# Pairing a minibinder with a Tetrahymena protein

The starting design is a 65-residue minibinder that lays its third strand along a strand of the target and rests its helix against a neighbouring target helix. The target is a cyclic nucleotide-binding domain protein from Tetrahymena thermophila.

Target sequence: MIQQNKYFQDLKIFLNSPLQSHQVLHIDLNKNQIGDEGAQNLGFSLAKCTNLSKLVLDLNENKIGAIGVSGIGSALEKCKNLSNLTLNIDKNQIDDKSASQLGSALANCTNLSNLTLNLRCNNIGTIGVQGLGLALAKCINLSNLELNLGVNQINAIGTSSLGFSLAECSNLSNLILYLQSNQIGDEGVLGLSFALGKCTNLSNLELCLQFNQIGDESVLGLGSALTKCTNLSNLTLDLGFNQIGNEGASSLGFALSKFTNLSNLELSLDQNQIGDDGAQGLGSGLGKCNNLQKLVLALSYFHQFKIKVQTK

Starting design: MSSSSSSTEERRLPDDDGNLDINVVVTPTYDDDVVLLFVFVEIVSKGDKITSSAVERAFSYIFSF

Predicted starting complex, target first:
């Protein structure tokens, strides 16, 4: 009887449930207009769920801000047995202070091995992502991380800081990192790349860097740093909608040719500034990837017709 | 010569041993003396590894545009 109530779509029903009996809990309140007050009430009841090992909390599009996140964070601090957390707070009102408070709470969840944290489309900047990174550095048992910070304002320094925090997670084997639309630039990618090169236990990496004003300067460094992940068998790299030209595309092909253990490669270079020479350099490099079982490439490039010149 | 308004072209490329599925999709858009090519390549091995010749054939097809 106590073990059967694991899924809730109604806050009032959850609040009246046998809170101390829950070990695996899914609360789906997406688009429920719960706001800060509702999130605090949820937090108060979650704090009583002291036997939780797995929590899925769906709170997308609920107008939750700093007060609500503080309530949820306080509850998570009480869940000392938590090993699996999925927290979806996409399209809310999370700012730097809220993100830092959430980070402080997660730092107390040191038994986490699996974390999915969706903070897409909030107002998180450099300071907020630094606070979240501090938390991740303390989650030394993490093996699987999915972190979505897309459509925020974390900039180059925030991105680099996040990378170095992830490098402290020495058990990390699966990383999915969405960083699209964050004003990262070449400096941020270089810092992230260097830090990811220290994550030598990675077997699967998905990295989305779309819409970040990335040019040629960082792309060789990114590819070269990832070759230091000698256990990497699956790589998905989305560099679409950036400013990568021929030199960047060729450099990436060269760096990717150095992988000896990669089985599956998915690469997007759509909507960059690549021409014929870049496409040729990329193709040459990909042709030297000797262990692939699967290759997926999305590429756009400008082909210039050869203009016949009459020199008489 | 021919109209430059052609739409997406999809080609399954031959494989010497029949062990690879090679699919190439090209969508050209034309403007004067420049073509923007949108390219999707998927190469999947049925058993062994992707060969360098498979990648070379995919790109040779792409470069034929």
């Amino acid at each position: 009887m106590i073990q059967q109530n694991k899924y809730f779509q109604d806050l009032k029903i959850f609040l009246n449930s046998p809170l101390q009996s829950h070990q695996v809990l899914h609360i789906d309140l997406n688009k429920n207009q719960i706001g800060d007050e509702g999130a605090q009430n949820l937090g108060f009841s979650l704090a009583k769920c002291t036997n939780l090992s797995k929590l899925v909390l769906d709170l997308n599009e609920n107008k939750i801000g700093a007060i609500g996140v503080s309530g949820i964070g306080s509850a998570l601090e009480k869940c000392k047995n938590l090993s699996n957390l999925t927290l979806n707070i996409d399209k809310n009102q999370i700012d730097d202070k809220s993100a830092s408070q959430l980070g402080s709470a997660l730092a107390n969840c040191t038994n986490l091995s699996n974390l999915t944290l969706n903070l897409r489309c909030n107002n998180i900047g450099t300071i907020g992502v630094q606070g979240l990174g501090l938390a991740l550095a303390k989650c030394i048992n993490l093996s699987n991380l999915e972190l979505n910070l897309g459509v925020n304002q974390i900039n180059a320094i925030g991105t680099s800081s996040l990378g170095f925090s992830l490098a402290e997670c020495s058990n990390l084997s699966n990383l999915i990192l969405y960083l699209q639309s964050n004003q990262i630039g070449d400096e941020g990618v270089l810092g992230l790349s260097f830090a990811l090169g220290k994550c030598t236990n990675l077997s699967n990496l998905e990295l989305c860097l779309q819409f970040n004003q990335i040019g040629d300067e960082s792309v060789l460094g990114l590819g070269s740093a990832l070759t230091k992940c000698t256990n990497l068998s699956n790589l998905t790299l989305d560099l679409g909608f950036n400013q990568i030209g021929n030199e960047g595309a060729s450099s990436l092909g060269f760096a990717l040719s150095k992988f000896t253990n990669l089985s599956n490669l998915e690469l997007s270079l759509d909507q960059n500034q690549i021409g014929d020479d870049g496409a040729q350099g990329l193709g040459s490099g990909l042709g030297k990837c000797n262990n692939l079982q699967k290759l997926v490439l999305a590429l756009s490039y400008f082909h210039q017709f050869k203009i016949k010149v009459q020199t008489k | 010569m021919s109209s430059s308004s052609s739409s997406t072209e999809e080609r399954r490329l031959p494989d010497d041993d029949g062990n690879l599925d090679i699919n190439v999709v090209v969508t050209p858009t034309y403007d004067d003396d420049v073509v923007l090519l949108f390219v999707f390549v998927e190469i999947v091995s049925k058993g062994d590894k992707i060969t360098s010749s498979a990648v070379e054939r995919a790109f040779s097809y792409i470069f034929s545009f």

Below, residues numbered up to 65 are the binder's, and those from 270 onward are the target's. Binder Val35, Leu37, Val39, Val41, Ile43 and Ser45 form a ladder of backbone hydrogen bonds with target His303, Tyr301, Leu299, Leu297, Leu295 and Gln293, respectively. Ile50 anchors the following loop, while Val55, Phe59, Ile62 and Phe63 form the helix's contact face.

All structures and effects here come from comparing computer predictions, not from measurements. Each design is built from and judged against the incumbent, the best design so far.

## 1. V55L, I62L, F65L

On the binder's helix, Val55 touches target Leu286 and Gly287, and Ile62 touches Tyr301. Terminal Phe65 grazes His303. Do three leucines disrupt association with the target?

Result: No, predicted association is essentially unaffected, and the starting design stays. Leu55 trades Leu286 for Cys289, Leu62 has no stable contact, and Leu65 reaches Gln280, Gly283 and Ser284. Gains and losses may cancel.

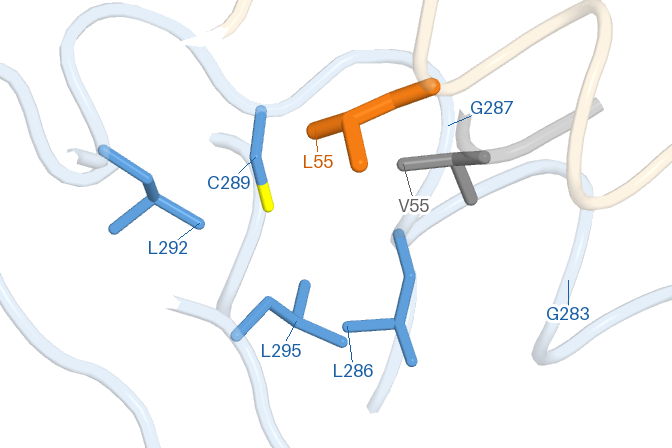
V55L near target Leu286, Gly287 and Cys289, with the old side chain gray, the new one orange and target residues blue. Dashes in these pictures mark polar contacts in a single prediction; the description keeps to bonds found in a majority of the models.

## 2. V41Y

Binder Val41 sits mid-strand, its backbone bonded to target Leu297. In the model, does tyrosine tighten or loosen the complex?

Result: It greatly loosens the modelled complex and is dropped. No reliable binding arrangement emerges. The large ring probably cannot fit beside Leu297 without disturbing the strand pairing.

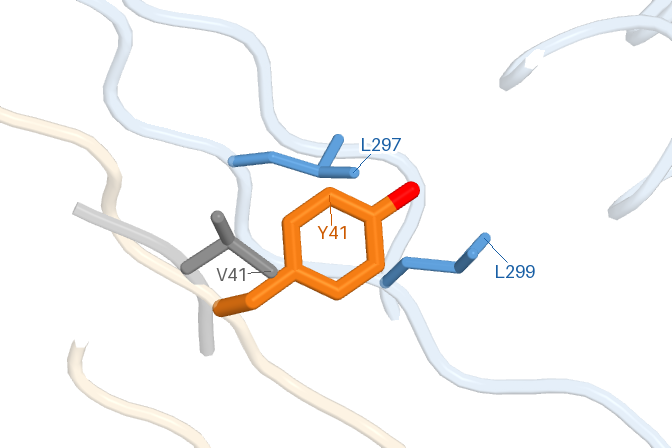
V41Y, superimposed on the incumbent's pose, near target Leu297 and Leu299.

## 3. V34G, L36K, V55I

Binder Val34 and Leu36 both touch target Phe302, and Leu36 also meets Ser300 and Tyr301. Val55 lies against Leu286 and Gly287. Are these mutations expected to enhance or reduce affinity?

Result: They are expected to reduce it sharply and are discarded. The binder cannot be placed with confidence. Glycine may make the strand too flexible while uncovering Phe302, though its effect is not isolated.

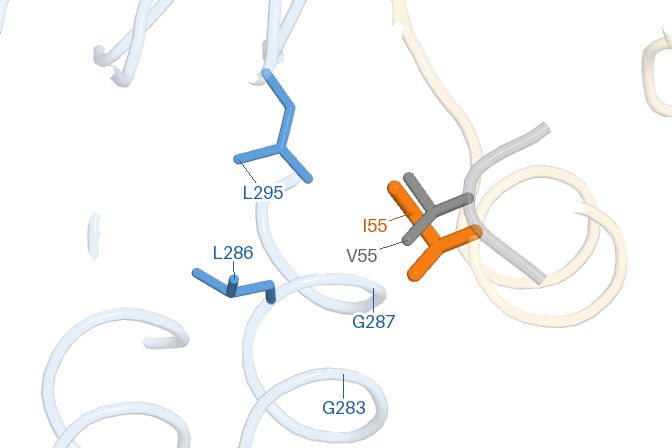
V55I near target Gly283, Leu286, Gly287 and Leu295.

## 4. V35G, L36M, L37F

Along the binder's strand, Val35 touches target Phe305, Leu36 spans Ser300 to Phe302, and Leu37 meets Tyr301 and His303. Do these mutations disrupt association?

Result: Yes, predicted association is severely disrupted, so the incumbent stays. Gly35 keeps its backbone bond but loses Phe305, which Phe37 now reaches. Met36 touches Gln271 and Phe302, and Val39 loses its packing against Leu299. Glycine's poor strand propensity is again a plausible, unproven cause.

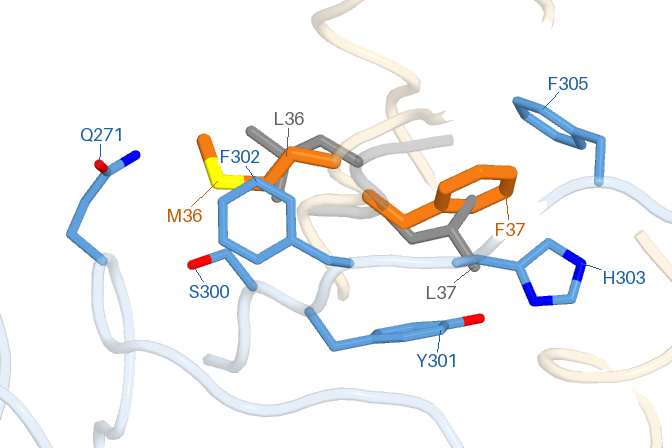
L37F and L36M near target Gln271, Tyr301, Phe302, His303 and Phe305.

## 5. I22V, E42R, F65V

Ile22, in the binder's second strand, has no lasting target contact. Glu42 brushes target Lys294 to Val296, and Phe65 brushes His303. Does the modelled complex tighten or loosen?

Result: It loosens markedly in the model, and the mutations are dropped. Arg42 only grazes Leu297, and neither new valine holds a contact. The binder shifts, with Val35 bonding to Phe305 instead of His303. This slipped pairing may explain the loss, but which mutation causes it is unclear.

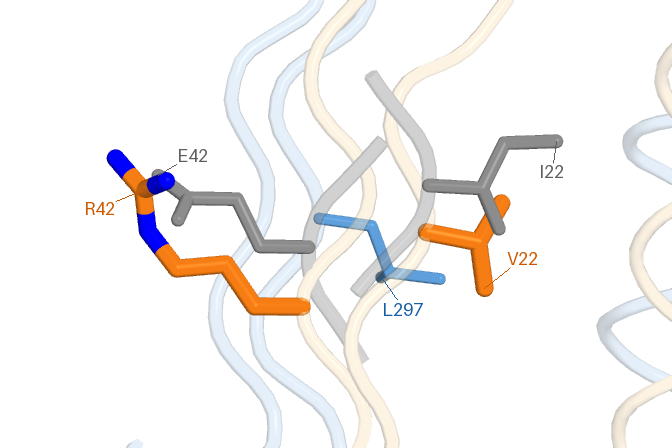
E42R and I22V, with the old binder superimposed on the new pose and target Leu297 shown.

## 6. K49P

Lys49, in the loop between the binder's strand and helix, leans on target Asn291. Is proline expected to be affinity-enhancing or affinity-reducing?

Result: It is expected to be enhancing, and this design becomes the incumbent. Pro49 keeps the Asn291 contact, and the backbone of binder Gly47 gains a hydrogen bond to Gln293. Proline restricts backbone rotation, so it likely holds the loop in a shape that suits the target.

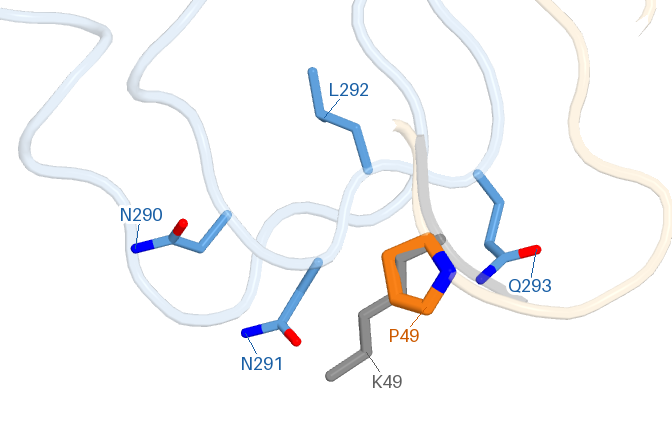
K49P near target Asn290, Asn291, Leu292 and Gln293.

## 7. L37Y, P49K, V55I

Binder Leu37 touches target Tyr301 and His303, Pro49 touches Asn291, and Val55 meets Leu286 and Gly287. Does this combination disrupt association?

Result: No, predicted association is about the same, and the incumbent keeps Pro49. Tyr37 retains leucine's partners, Lys49 hydrogen-bonds to Asn291, Ile55 adds Leu295 and Val39 adds Tyr301. The Gly47 bond disappears, perhaps offsetting these gains.

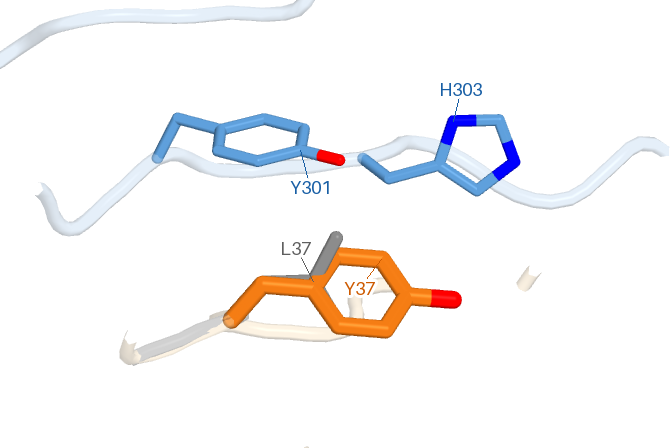
L37Y beside target Tyr301 and His303.

## 8. V34E, L36R, V41I

Binder Val34 touches target Phe302, Leu36 touches Tyr301 and Phe302, and Val41 pairs with the Leu297 backbone. Do these mutations tighten or loosen the modelled complex?

Result: They tighten the modelled complex, and all three join the incumbent. Glu34 still meets Phe302, while Arg36 lies against Ser300 and Phe302 and hydrogen-bonds to Gln271. Ile41 adds packing against Leu297 while keeping valine's strand-friendly branching. Either gain could outweigh the contacts lost by Phe38 and Ile62, so no single mutation earns the credit.

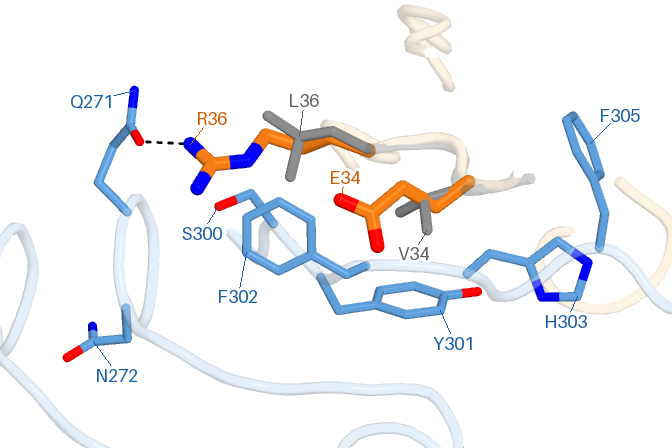
L36R and V34E near target Gln271, Ser300, Tyr301 and Phe302.

## 9. D16E, F40R, I62V

Binder Asp16 lies in a loop without stable target contact. Phe40 covers target Val296, and Ile62 now only skims Tyr301. Is this set expected to enhance or reduce affinity?

Result: It is expected to enhance affinity, and all three mutations carry forward. Val62 settles against Tyr301, Arg40 merely brushes Val296 and Leu297, and Glu42 takes up packing on Val296. Glu16 stays unengaged. A better-seated helix is one possible reason, but the effects cannot be separated.

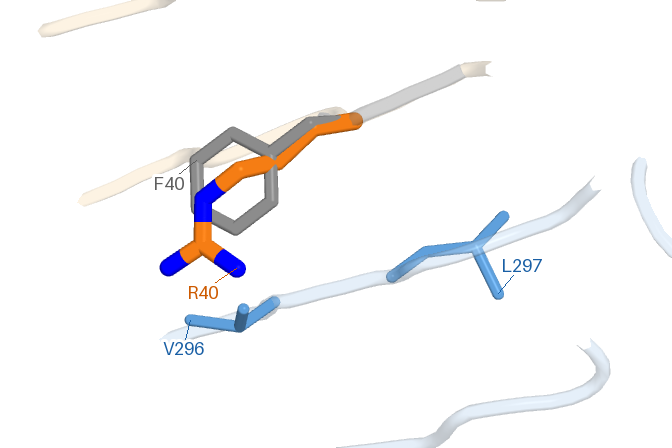
F40R beside target Val296 and Leu297.

## 10. R36I

Binder Arg36 hydrogen-bonds to target Gln271 and touches Ser300 and Phe302. Does isoleucine disrupt association?

Result: No, predicted association hardly changes, and Arg36 stays. Ile36 keeps only the Phe302 contact, suggesting that the Gln271 bond is dispensable or that isoleucine's preference for strands compensates.

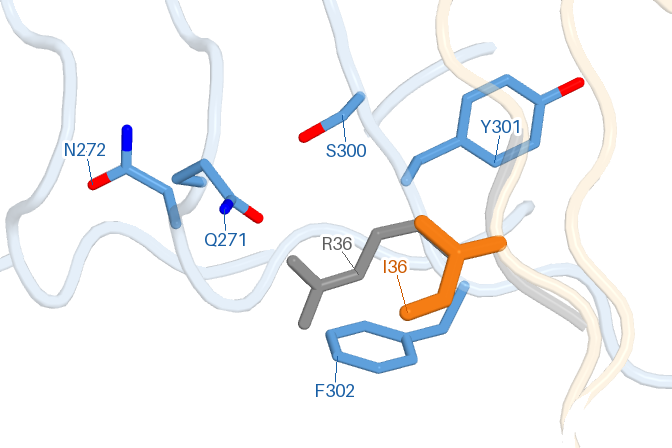
R36I near target Gln271, Ser300 and Phe302.

## 11. R40M, P49Q, F59H

Binder Arg40 grazes target Val296 and Leu297, and Pro49 touches Asn291. Phe59 nestles among Gly283, Leu286 and Leu297. Does the modelled complex tighten or loosen?

Result: It loosens drastically in the model, and the incumbent stands. With no dependable pose, contacts cannot be read. Polar histidine probably suits the hydrophobic patch between the target's helix and strand poorly, and losing proline may add to the cost.

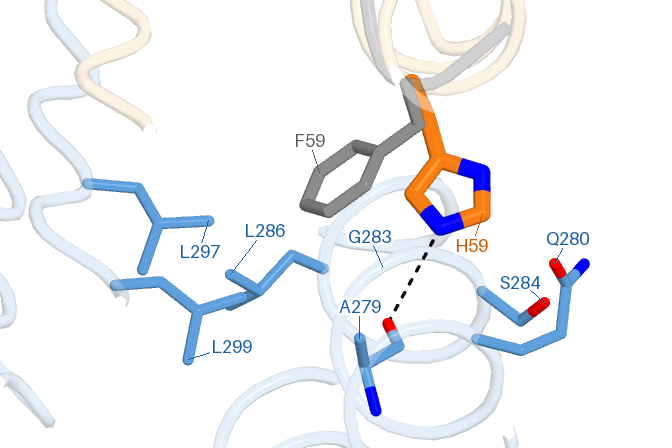
F59H near target Gly283, Leu286, Leu297 and Leu299.

## 12. D31T

Asp31, in the binder's second strand, has no persistent target contact. Is threonine expected to be affinity-enhancing or affinity-reducing?

Result: It is expected to be neither, and Asp31 remains. Thr31 only skims target Phe305, so the position seems peripheral.

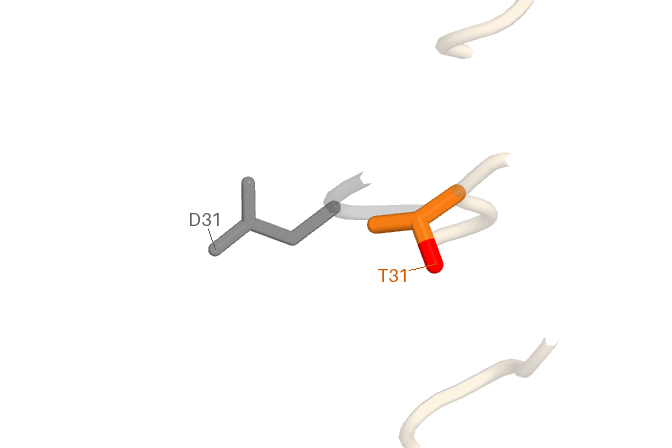
D31T, with the old binder superimposed on the new pose and no target residue near enough to draw.

## 13. V44H

Val44, on the binder's pairing strand, rests against target Lys294. Does histidine disrupt association?

Result: No, association is predicted to be largely unaffected, and Val44 is kept. His44 touches the same lysine, whose flexible side chain can presumably accommodate either shape.

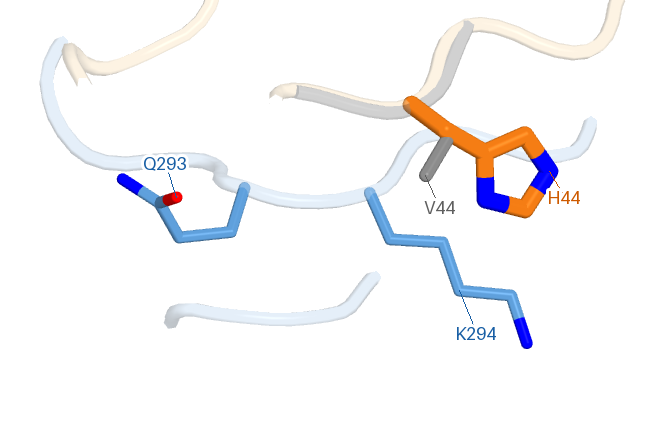
V44H beside target Gln293 and Lys294.

## 14. R36L, E42Y, I43D

Binder Arg36 engages target Gln271, Ser300 and Phe302, and Glu42 touches Val296. Ile43 both pairs with and packs against Leu295. Do these mutations tighten or loosen the modelled complex?

Result: They loosen the modelled complex greatly and are discarded. No trustworthy placement is found. Asp43 is the likeliest cause, putting a charged, poor strand former against a leucine, although the other mutations may contribute.

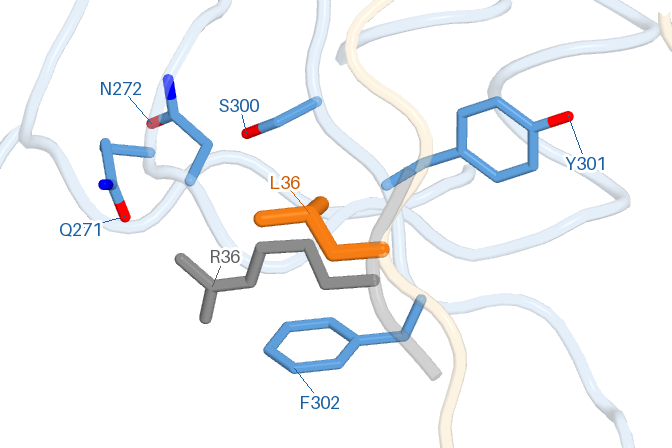
R36L, superimposed on the incumbent's pose, near target Gln271, Ser300 and Phe302.

## 15. I41M, E42L, V55L

Binder Ile41 lies against target Leu297, Glu42 against Val296, and Val55 against Leu286 and Gly287. Are these mutations expected to enhance or reduce affinity?

Result: They are expected to reduce it, and the incumbent holds. Met41 keeps its backbone bond but loses its packing, Leu42 makes only glancing contacts, and Leu55 loses Leu286. Ile50 and Phe63 also shed contacts. Poorer hydrophobic fit apparently outweighs a new salt bridge from Arg40 to Asp270.

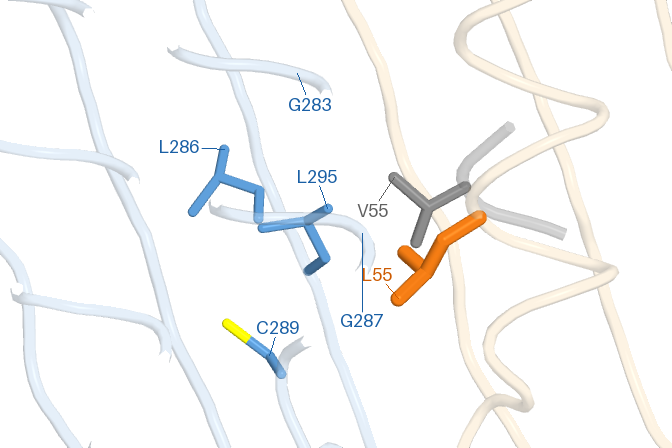
V55L near target Leu286, Gly287, Cys289 and Leu295.

## What this target wants

The best is design 9, carrying D16E, V34E, L36R, F40R, V41I, K49P and I62V. It is predicted to bind far better than the start, with a confidently modelled interface.

Final design: MSSSSSSTEERRLPDEDGNLDINVVVTPTYDDDEVRLFVRIEIVSKGDPITSSAVERAFSYVFSF

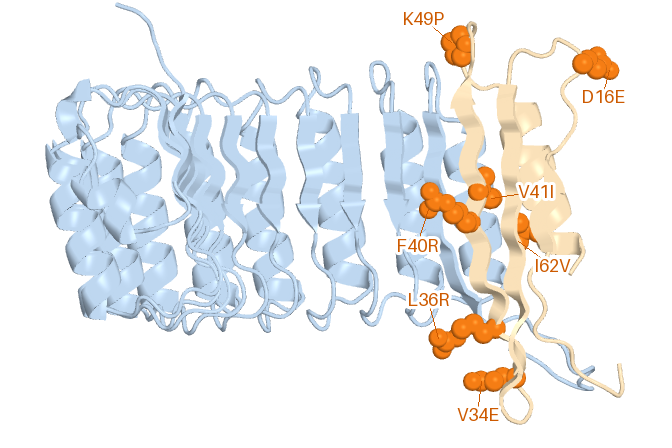
The final complex, with the target pale blue, the binder pale orange and side chains that differ from the start as orange spheres.

The predictions favor a binder strand, from position 35 to 45, paired with the target from His303 back to Gln293. Hydrophobic side chains suit positions 35, 37, 39, 41 and 43, with beta-branched isoleucine facing Leu297 and Leu295. In the loop, they favor Pro49 beside the hydrophobic anchor Ile50. On the helix, the best design places compact valines at 55 and 62 and aromatic rings at 59 and 63. Positions 31, 36 and 44 tolerate the single substitutions tried.

The clearest thing to avoid is a bulky ring like tyrosine at 41. The predictions also disfavor designs with glycine at 34 or 35, aspartate at 43, histidine at 59 or a replacement for Glu42, although each of these appears only alongside other mutations.